Researcher: How does this nanobody sit on its target, thioredoxin?

Target: MLRTNLTHILSEQEHAKLLQENENVMVCCGRMGPMCIPVYEVMEELENEYPHVKFADMEFDIPDARVIRDLPECRNFAGLPFVVYYKNGKVVKATSSIQSRDQITSILDQYFGQEVKETATK

Starting nanobody: QVQLQESGGGLVQPGGSLRLSCAASGYDYRIYLDNWVRQAPGEGREWVSGISGFGGRTYYADSVKGRFTIARDNVKNTLYLLMDSLKSDDTAVYYCARLEIDRATDKIYLYWGQGTQVTVSS

Folding the sequences together gives this model.
């Protein structure tokens, strides 16, 4: 399993459960390597800023990562990590290779917006 | 532009120790991740260890955890890999690799050194 502070998806069953339990999900499927680690770190930072998004990783080389490797988007990717954004269990965006914080937050804002954050006092 | 120069490789016996250095020179923007990567004869590259930018978090491949220590001296702009309890399987060319981000343009750059040979043999 990856050496991150993110939730780890270790099986097809865990992948399916995570998607069933969470409306907005970002999964980074990769390795411990130079093009992946910065993305994991950005995701860890963003957990507090995007409480309406579930962030997780999945190790690319495990057999059960076929749930991501076999996606049509994966067929033409240029390199790791393969990052998939799900809304209500459906892929809404996928990217390959390293992405900056601003590239990631732009995608999060576009597809997941902000959840309702009730301002209790105003 | 950053230039990376590894040193400190050599021939050691099993159980021995080495310290690799990677001197960085040139203009830096912001270090995203410094890495050691190795390549054994006839094999692909294997990521060994990483250290995040500013005094940052360290990462290790399972194969070296507990035996290798990554460190960076920001004053000398030098990356280190302290290798203890060396095994024959650690024989490889060791490369340093640096990811930098230009925060003004959000561009990410990857630089490689030329490599240094480590041979563990009785």
């Amino acid at each position: 399993m990856l050496r991150t502070n993110l939730t780890h998806i270790l099986s097809e069953q865990e992948h399916a459960k995570l998607l069933q339990e969470n409306e907005n999900v970002m999964v980074c499927c990769g390795r411990m390597g130079p093009m992946c680690i910065p993305v994991y770190e950005v995701m860890e930072e963003l957990e507090n800023e995007y409480p309406h998004v579930k962030f997780a990783d999945m190790e690319f080389d495990i057999p059960d990562a076929r749930v991501i490797r076999d996606l049509p988007e994966c067929r033409n990717f240029a390199g790791l990590p393969f990052v998939v954004y799900y809304k209500n269990g459906k892929v809404v965006k996928a990217t390959s290779s390293i992405q900056s914080r601003d590239q990631i937050t732009s995608i999060l804002d576009q597809y997941f917006g902000q959840e309702v954050k009730e301002t209790a006092t105003k | 532009q950053v230039q990376l120069q590894e040193s400190g490789g050599g021939l050691v016996q099993p159980g021995g120790s080495l310290r690799l250095s990677c001197a960085a020179s040139g203009y830096d923007y912001r270090i995203y991740l410094d890495n050691w990567v190795r390549q054994a004869p006839g094999e692909g590259r294997e990521w060994v260890s990483g250290i995040s930018g500013f005094g940052g978090r360290t990462y290790y491949a399972d194969s070296v955890k507990g035996r290798f220590t990554i460190a960076r001296d920001n004053v000398k702009n030098t990356l280190y890999l302290l290798m203890d309890s060396l095994k024959s399987d650690d024989t490889a060319v060791y490369y340093c690799a640096r990811l930098e981000i230009d925060r003004a343009t959000d561009k990410i750059y990857l630089y490689w050194g030329q490599g240094t040979q480590v041979t563990v043999s009785s």

Modeller: The structures and binding effects here are all computed, not measured. Numbering runs sequentially along each chain, without an antibody scheme. The binder's Leu33, Trp47, Tyr59 and Leu99 cover a hydrophobic patch formed by target Met32, Pro34, Ile37 and Pro38. CDR2 faces the target's acidic helix at Glu41 and Glu44, while CDR3 reaches its loop at Ile98 and Ser100. This design is our initial baseline.

Researcher: Leu99 in CDR3 rests against target Pro34 and Pro38. Would Leu99Ala count as an affinity-maturing mutation?

Modeller: No, predicted affinity stays flat, and the baseline stands. Alanine only grazes target Pro34 and Ile98, so leucine's bulk seems dispensable.

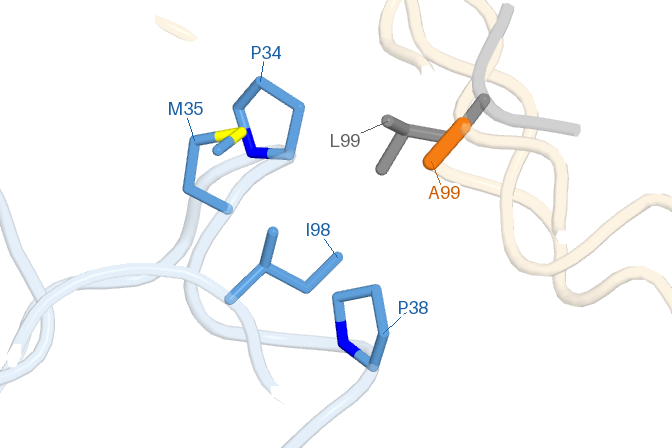
Leu99Ala beside target Pro34 and Pro38, with the old side chain gray, the new one orange and target residues blue. The close-ups each come from a single predicted structure, whose polar contacts are dashed; the description keeps to bonds found in a majority of the models.

Researcher: Tyr32 in CDR1 lies against target Pro38 and Ile98. Would the Tyr32Leu variant outcompete the baseline?

Modeller: Plausibly yes, by a large predicted margin, and it becomes the baseline. Leucine merely brushes target Glu41 and Ile98, while binder Arg57 and Lys65 gain contacts with target Arg3. Perhaps removing the ring lets the binder settle better; leucine's own contacts don't explain the gain.

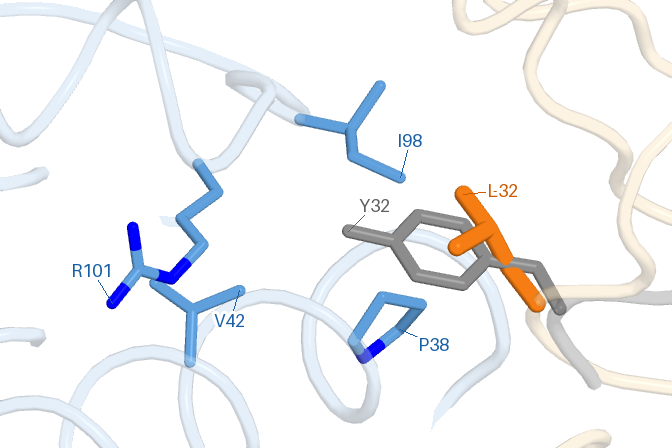
Tyr32Leu with target Pro38, Val42, Ile98 and Arg101.

Researcher: Tyr59 in CDR2 contacts target Met32 and Ile37 and hydrogen-bonds to Glu41. Say what Tyr59Ala does to the interaction.

Modeller: It greatly loosens the predicted interaction, so tyrosine stays. The variant cannot be placed reliably, probably because alanine offers neither a ring for the hydrophobic patch nor a hydroxyl for the glutamate.

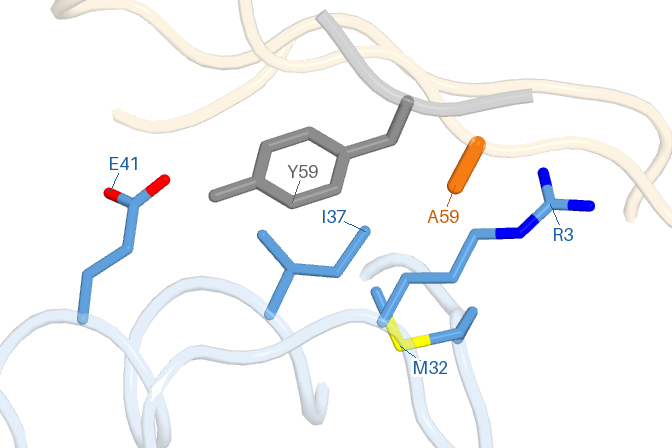
Tyr59Ala with target Met32, Ile37 and Glu41.

Researcher: Ser52 in CDR2 also hydrogen-bonds to target Glu41. Is Ser52Asp expected to keep, gain or lose binding?

Modeller: Likely to keep it, leaving the baseline unchanged. Aspartate sits against target Glu41 despite their shared negative charge, and the contacts don't explain that tolerance.

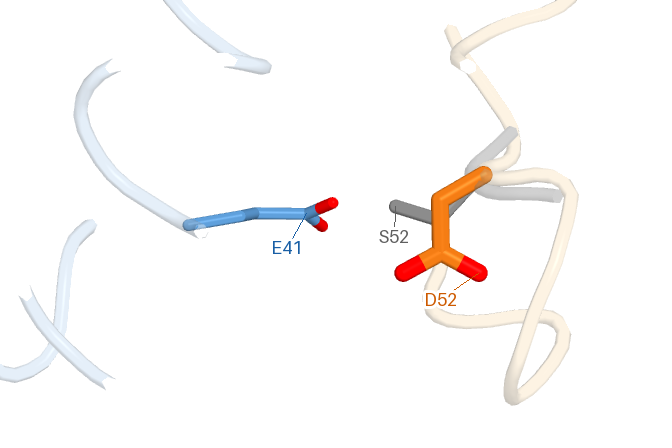
Ser52Asp beside target Glu41.

Researcher: Binder Leu32 skims target Glu41 and Ile98, while CDR2's Arg57 salt-bridges to target Glu44 and hydrogen-bonds to the Arg3 backbone. Will Leu32Lys with Arg57Leu engage the target more strongly?

Modeller: No, far less strongly in the prediction, and neither is kept. No dependable pose emerges. Losing arginine's charge pairing could hurt, as could putting lysine near hydrophobic residues, but the effects can't be separated.

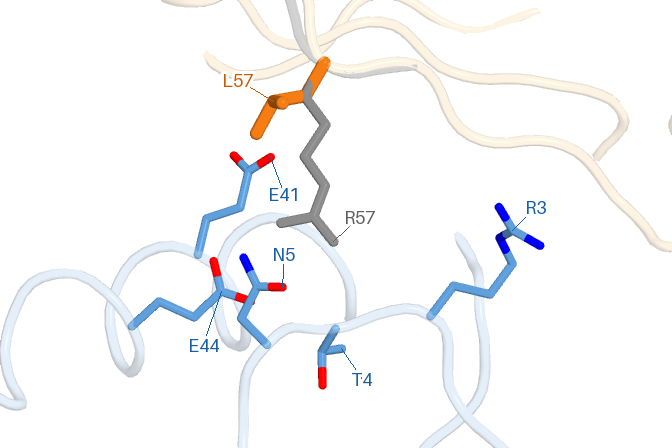
Arg57Leu laid onto the baseline's pose, near target Arg3, Glu41 and Glu44.

Researcher: Binder Ser52 bonds to target Glu41, and CDR3's Asp106 hydrogen-bonds to target Ser100 beside the like-charged Asp102. Would Ser52Lys with Asp106Lys mature affinity?

Modeller: No, predicted affinity erodes sharply, so both are dropped. The binder's placement becomes uncertain. Lysines near acidic residues look complementary, but one or both may be too long for sites where short side chains make hydrogen bonds.

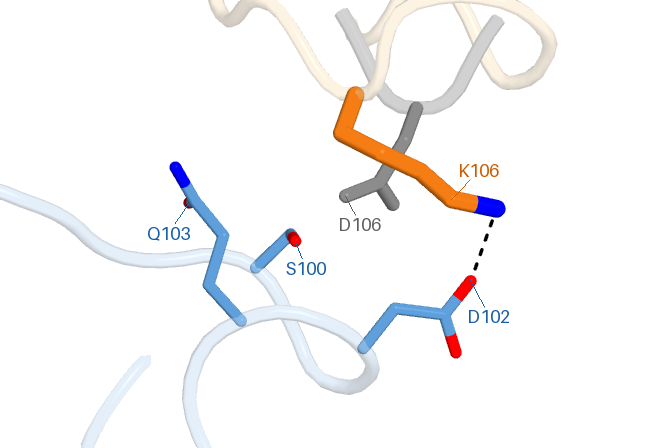
Asp106Lys with target Ser100, Asp102 and Gln103.

Researcher: Binder Arg57 holds target Glu44 and Arg3, and binder Tyr59 spans target Met32, Ile37 and Glu41. Would Arg57Gln with Tyr59His outcompete the baseline?

Modeller: No, it is predicted to lose, and the baseline stays. Histidine retains target Ile37 and the Glu41 hydrogen bond but misses Met32. Glutamine makes only glancing contacts, and binder Lys65 no longer rests against target Arg3. The missing salt bridge and smaller ring may both contribute.

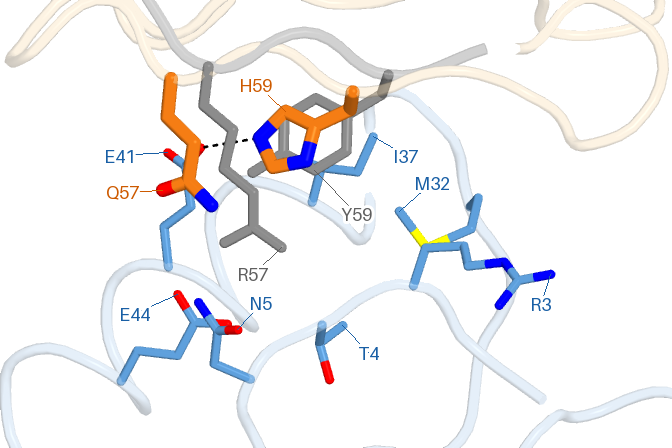
Arg57Gln and Tyr59His with target Arg3, Met32, Ile37, Glu41 and Glu44.

Researcher: Phe54 in CDR2 has no consistent partner, and binder Leu99 now meets target Pro34 and Met35. What do Phe54Lys and Leu99Val do to the interaction?

Modeller: They tighten the modelled interaction, and both enter the baseline. Lysine salt-bridges to target Glu45, and valine stays against target Pro34. Binder Leu32 and Leu110 gain contact with target Pro38 and Met35, respectively. Charge pairing or a closer fit could be responsible; neither mutation is isolated.

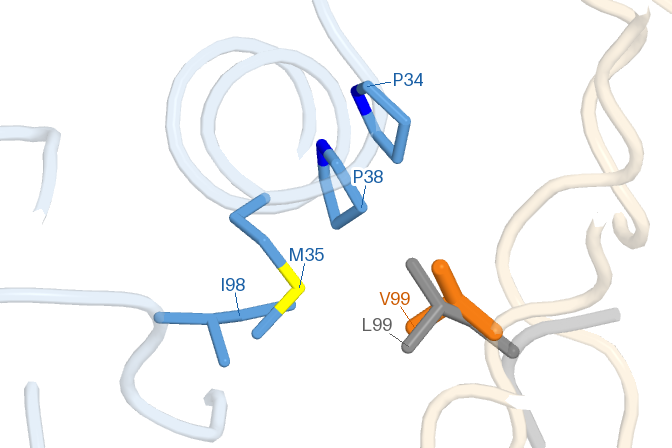
Leu99Val with target Pro34, Met35, Pro38 and Ile98.

Researcher: Neither Asp28 in CDR1 nor Gly55 in CDR2 regularly touches the target. Is Asp28Thr with Gly55Thr expected to keep, gain or lose binding?

Modeller: Likely to keep it, so neither is adopted. Binder Thr28 remains unengaged, Thr55 grazes target Glu41, and binder Lys54 leans against target Glu45. These additions seem too peripheral to matter.

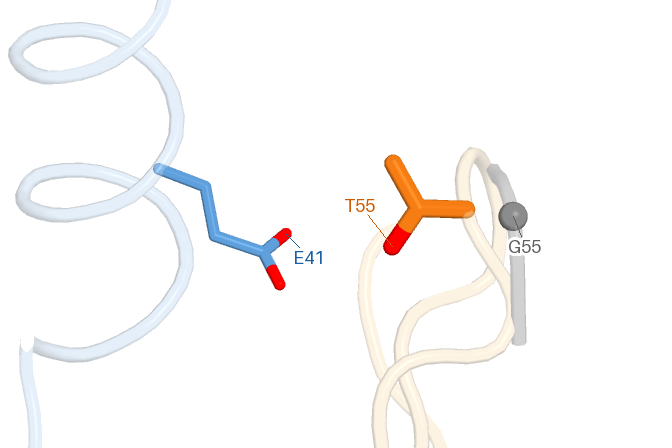
Gly55Thr beside target Glu41.

Researcher: Leu33 in CDR1 nestles against target Pro34, Ile37 and Pro38, while binder Lys54 pairs with target Glu45. Will Leu33Pro with Lys54His engage more strongly?

Modeller: No, predicted engagement is much weaker, and both are discarded. There is no trustworthy pose. Proline may remove central packing and distort the backbone, while mostly neutral histidine is a poorer partner for glutamate. Their shares are unresolved.

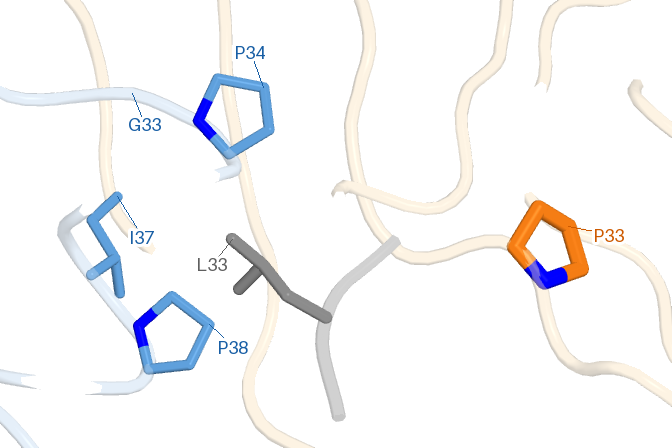
Leu33Pro laid onto the baseline's pose, near target Pro34, Ile37 and Pro38.

Researcher: Glu100 in CDR3 makes no lasting target contact. Would Glu100Ala mature affinity?

Modeller: No, computed affinity stays flat, and glutamate remains. Alanine finds no partner either. Binder Lys54 loses its bridge to target Glu45, suggesting that this bridge is not essential.

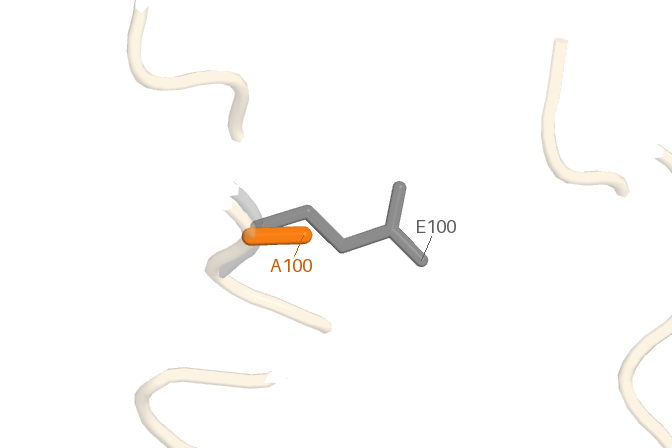
Glu100Ala, with no target residue close enough to draw.

Researcher: Binder Asp106 bonds to target Ser100, near Asp102. Would Asp106Ser outcompete the baseline?

Modeller: Plausibly not; they are predicted to be evenly matched, so aspartate stays. Serine hydrogen-bonds to target Asp102 instead, and binder Lys54 loses its salt bridge. Relief of repulsion may offset the lost contacts.

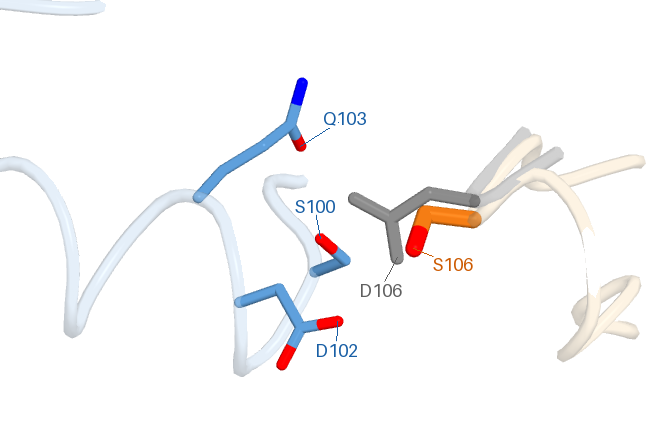
Asp106Ser with target Ser100, Asp102 and Gln103.

Researcher: In CDR3, Ile101 brushes target Ser100 and Arg103 lacks a stable partner. Say what Ile101Leu with Arg103Lys does.

Modeller: Nothing notable; the predicted interaction holds, as does the baseline. Leucine still brushes target Ser100, lysine salt-bridges to target Asp102, and binder Ile108 reaches target Gln99. The bridge from binder Lys54 disappears, so gains and losses may cancel.

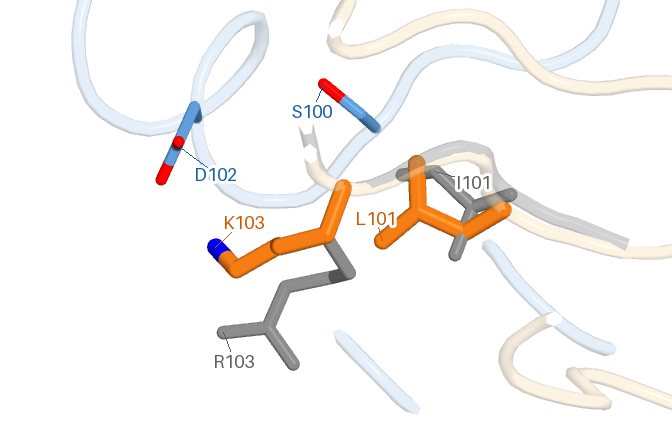
Ile101Leu and Arg103Lys with target Ser100 and Asp102.

Researcher: Binder Ile101 and Asp106 both meet target Ser100. Is Ile101Leu with Asp106Asn expected to keep, gain or lose binding?

Modeller: Likely to keep it, and neither is carried forward. Leucine's contact stays light, and asparagine preserves the hydrogen bond without the charge. Again binder Ile108 gains target Gln99 while binder Lys54 loses its bridge. Repulsion from target Asp102 appears to be a minor burden.

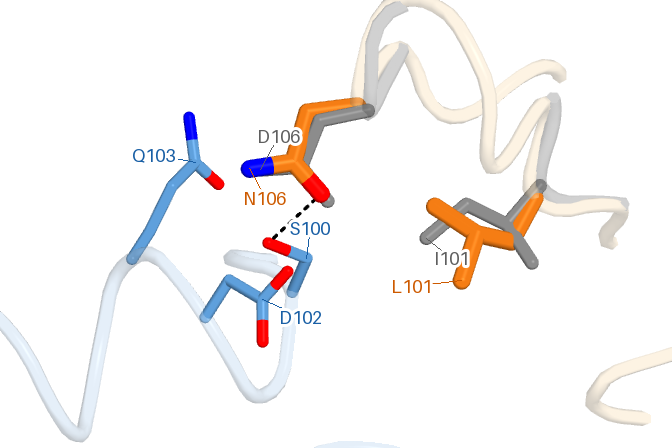
Ile101Leu and Asp106Asn with target Ser100, Asp102 and Gln103.

Researcher: Binder Tyr59 covers target Met32, Ile37 and Glu41, and binder Asp106 bonds to target Ser100. Will Tyr59Ala with Asp106Pro engage more strongly?

Modeller: No, far less strongly as modelled, so neither is kept. The pose shifts: alanine has no regular contact, proline grazes target Arg3, and binder Leu110 and Trp112 move onto target Pro34. Binder Leu32, Leu33 and Trp47 each lose contact with part of the hydrophobic patch. Tyr59Ala is damaging alone and could account for this, though proline may contribute.

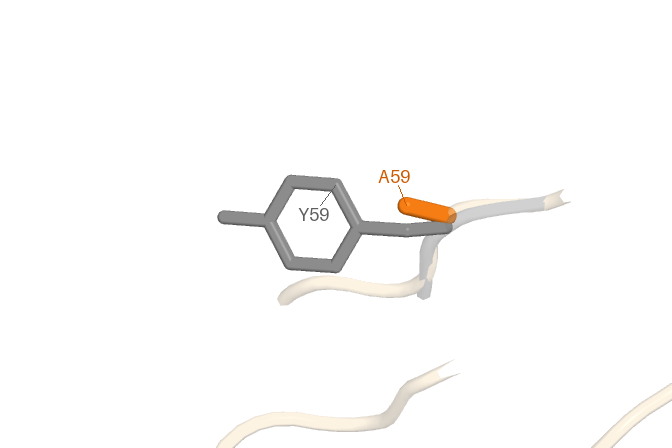
Tyr59Ala with the baseline laid onto the variant's pose and no target residue close enough to draw.

Researcher: Which design ranks highest overall?

Modeller: The variant carrying Tyr32Leu, Phe54Lys and Leu99Val. Its interface is confidently modelled, and its predicted binding is far better than the starting design's.

Its sequence: QVQLQESGGGLVQPGGSLRLSCAASGYDYRILLDNWVRQAPGEGREWVSGISGKGGRTYYADSVKGRFTIARDNVKNTLYLLMDSLKSDDTAVYYCARVEIDRATDKIYLYWGQGTQVTVSS

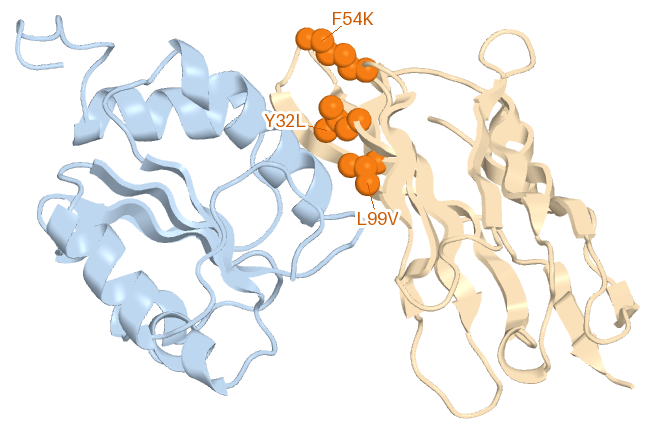
The whole final complex, with the target pale blue, the binder pale orange, and Tyr32Leu, Phe54Lys and Leu99Val as orange spheres.

Researcher: What does this target want from a binder?

Modeller: The predictions favor hydrophobic cover from binder Leu33, Trp47 and Tyr59 over the target's Met32 to Pro38 stretch. The evidence is clearest for Tyr59, which combines a ring with a hydrogen bond to target Glu41; Trp47's role rests on contacts alone. Nearby, extra bulk seems unhelpful: binder position 32 prefers leucine to tyrosine, and 99 accepts smaller aliphatic residues.

Facing the acidic helix, they favor a short polar residue at binder position 52, arginine at 57 and possibly lysine at 54, though the support for both positive residues comes from paired mutations. Position 106 accepts aspartate, serine or asparagine, all short hydrogen-bonding side chains. The predictions argue against alanine at 59 and, less separably, against proline at 33, replacing Arg57, or placing lysines at both 52 and 106. An opposite charge nearby is not enough to improve predicted binding.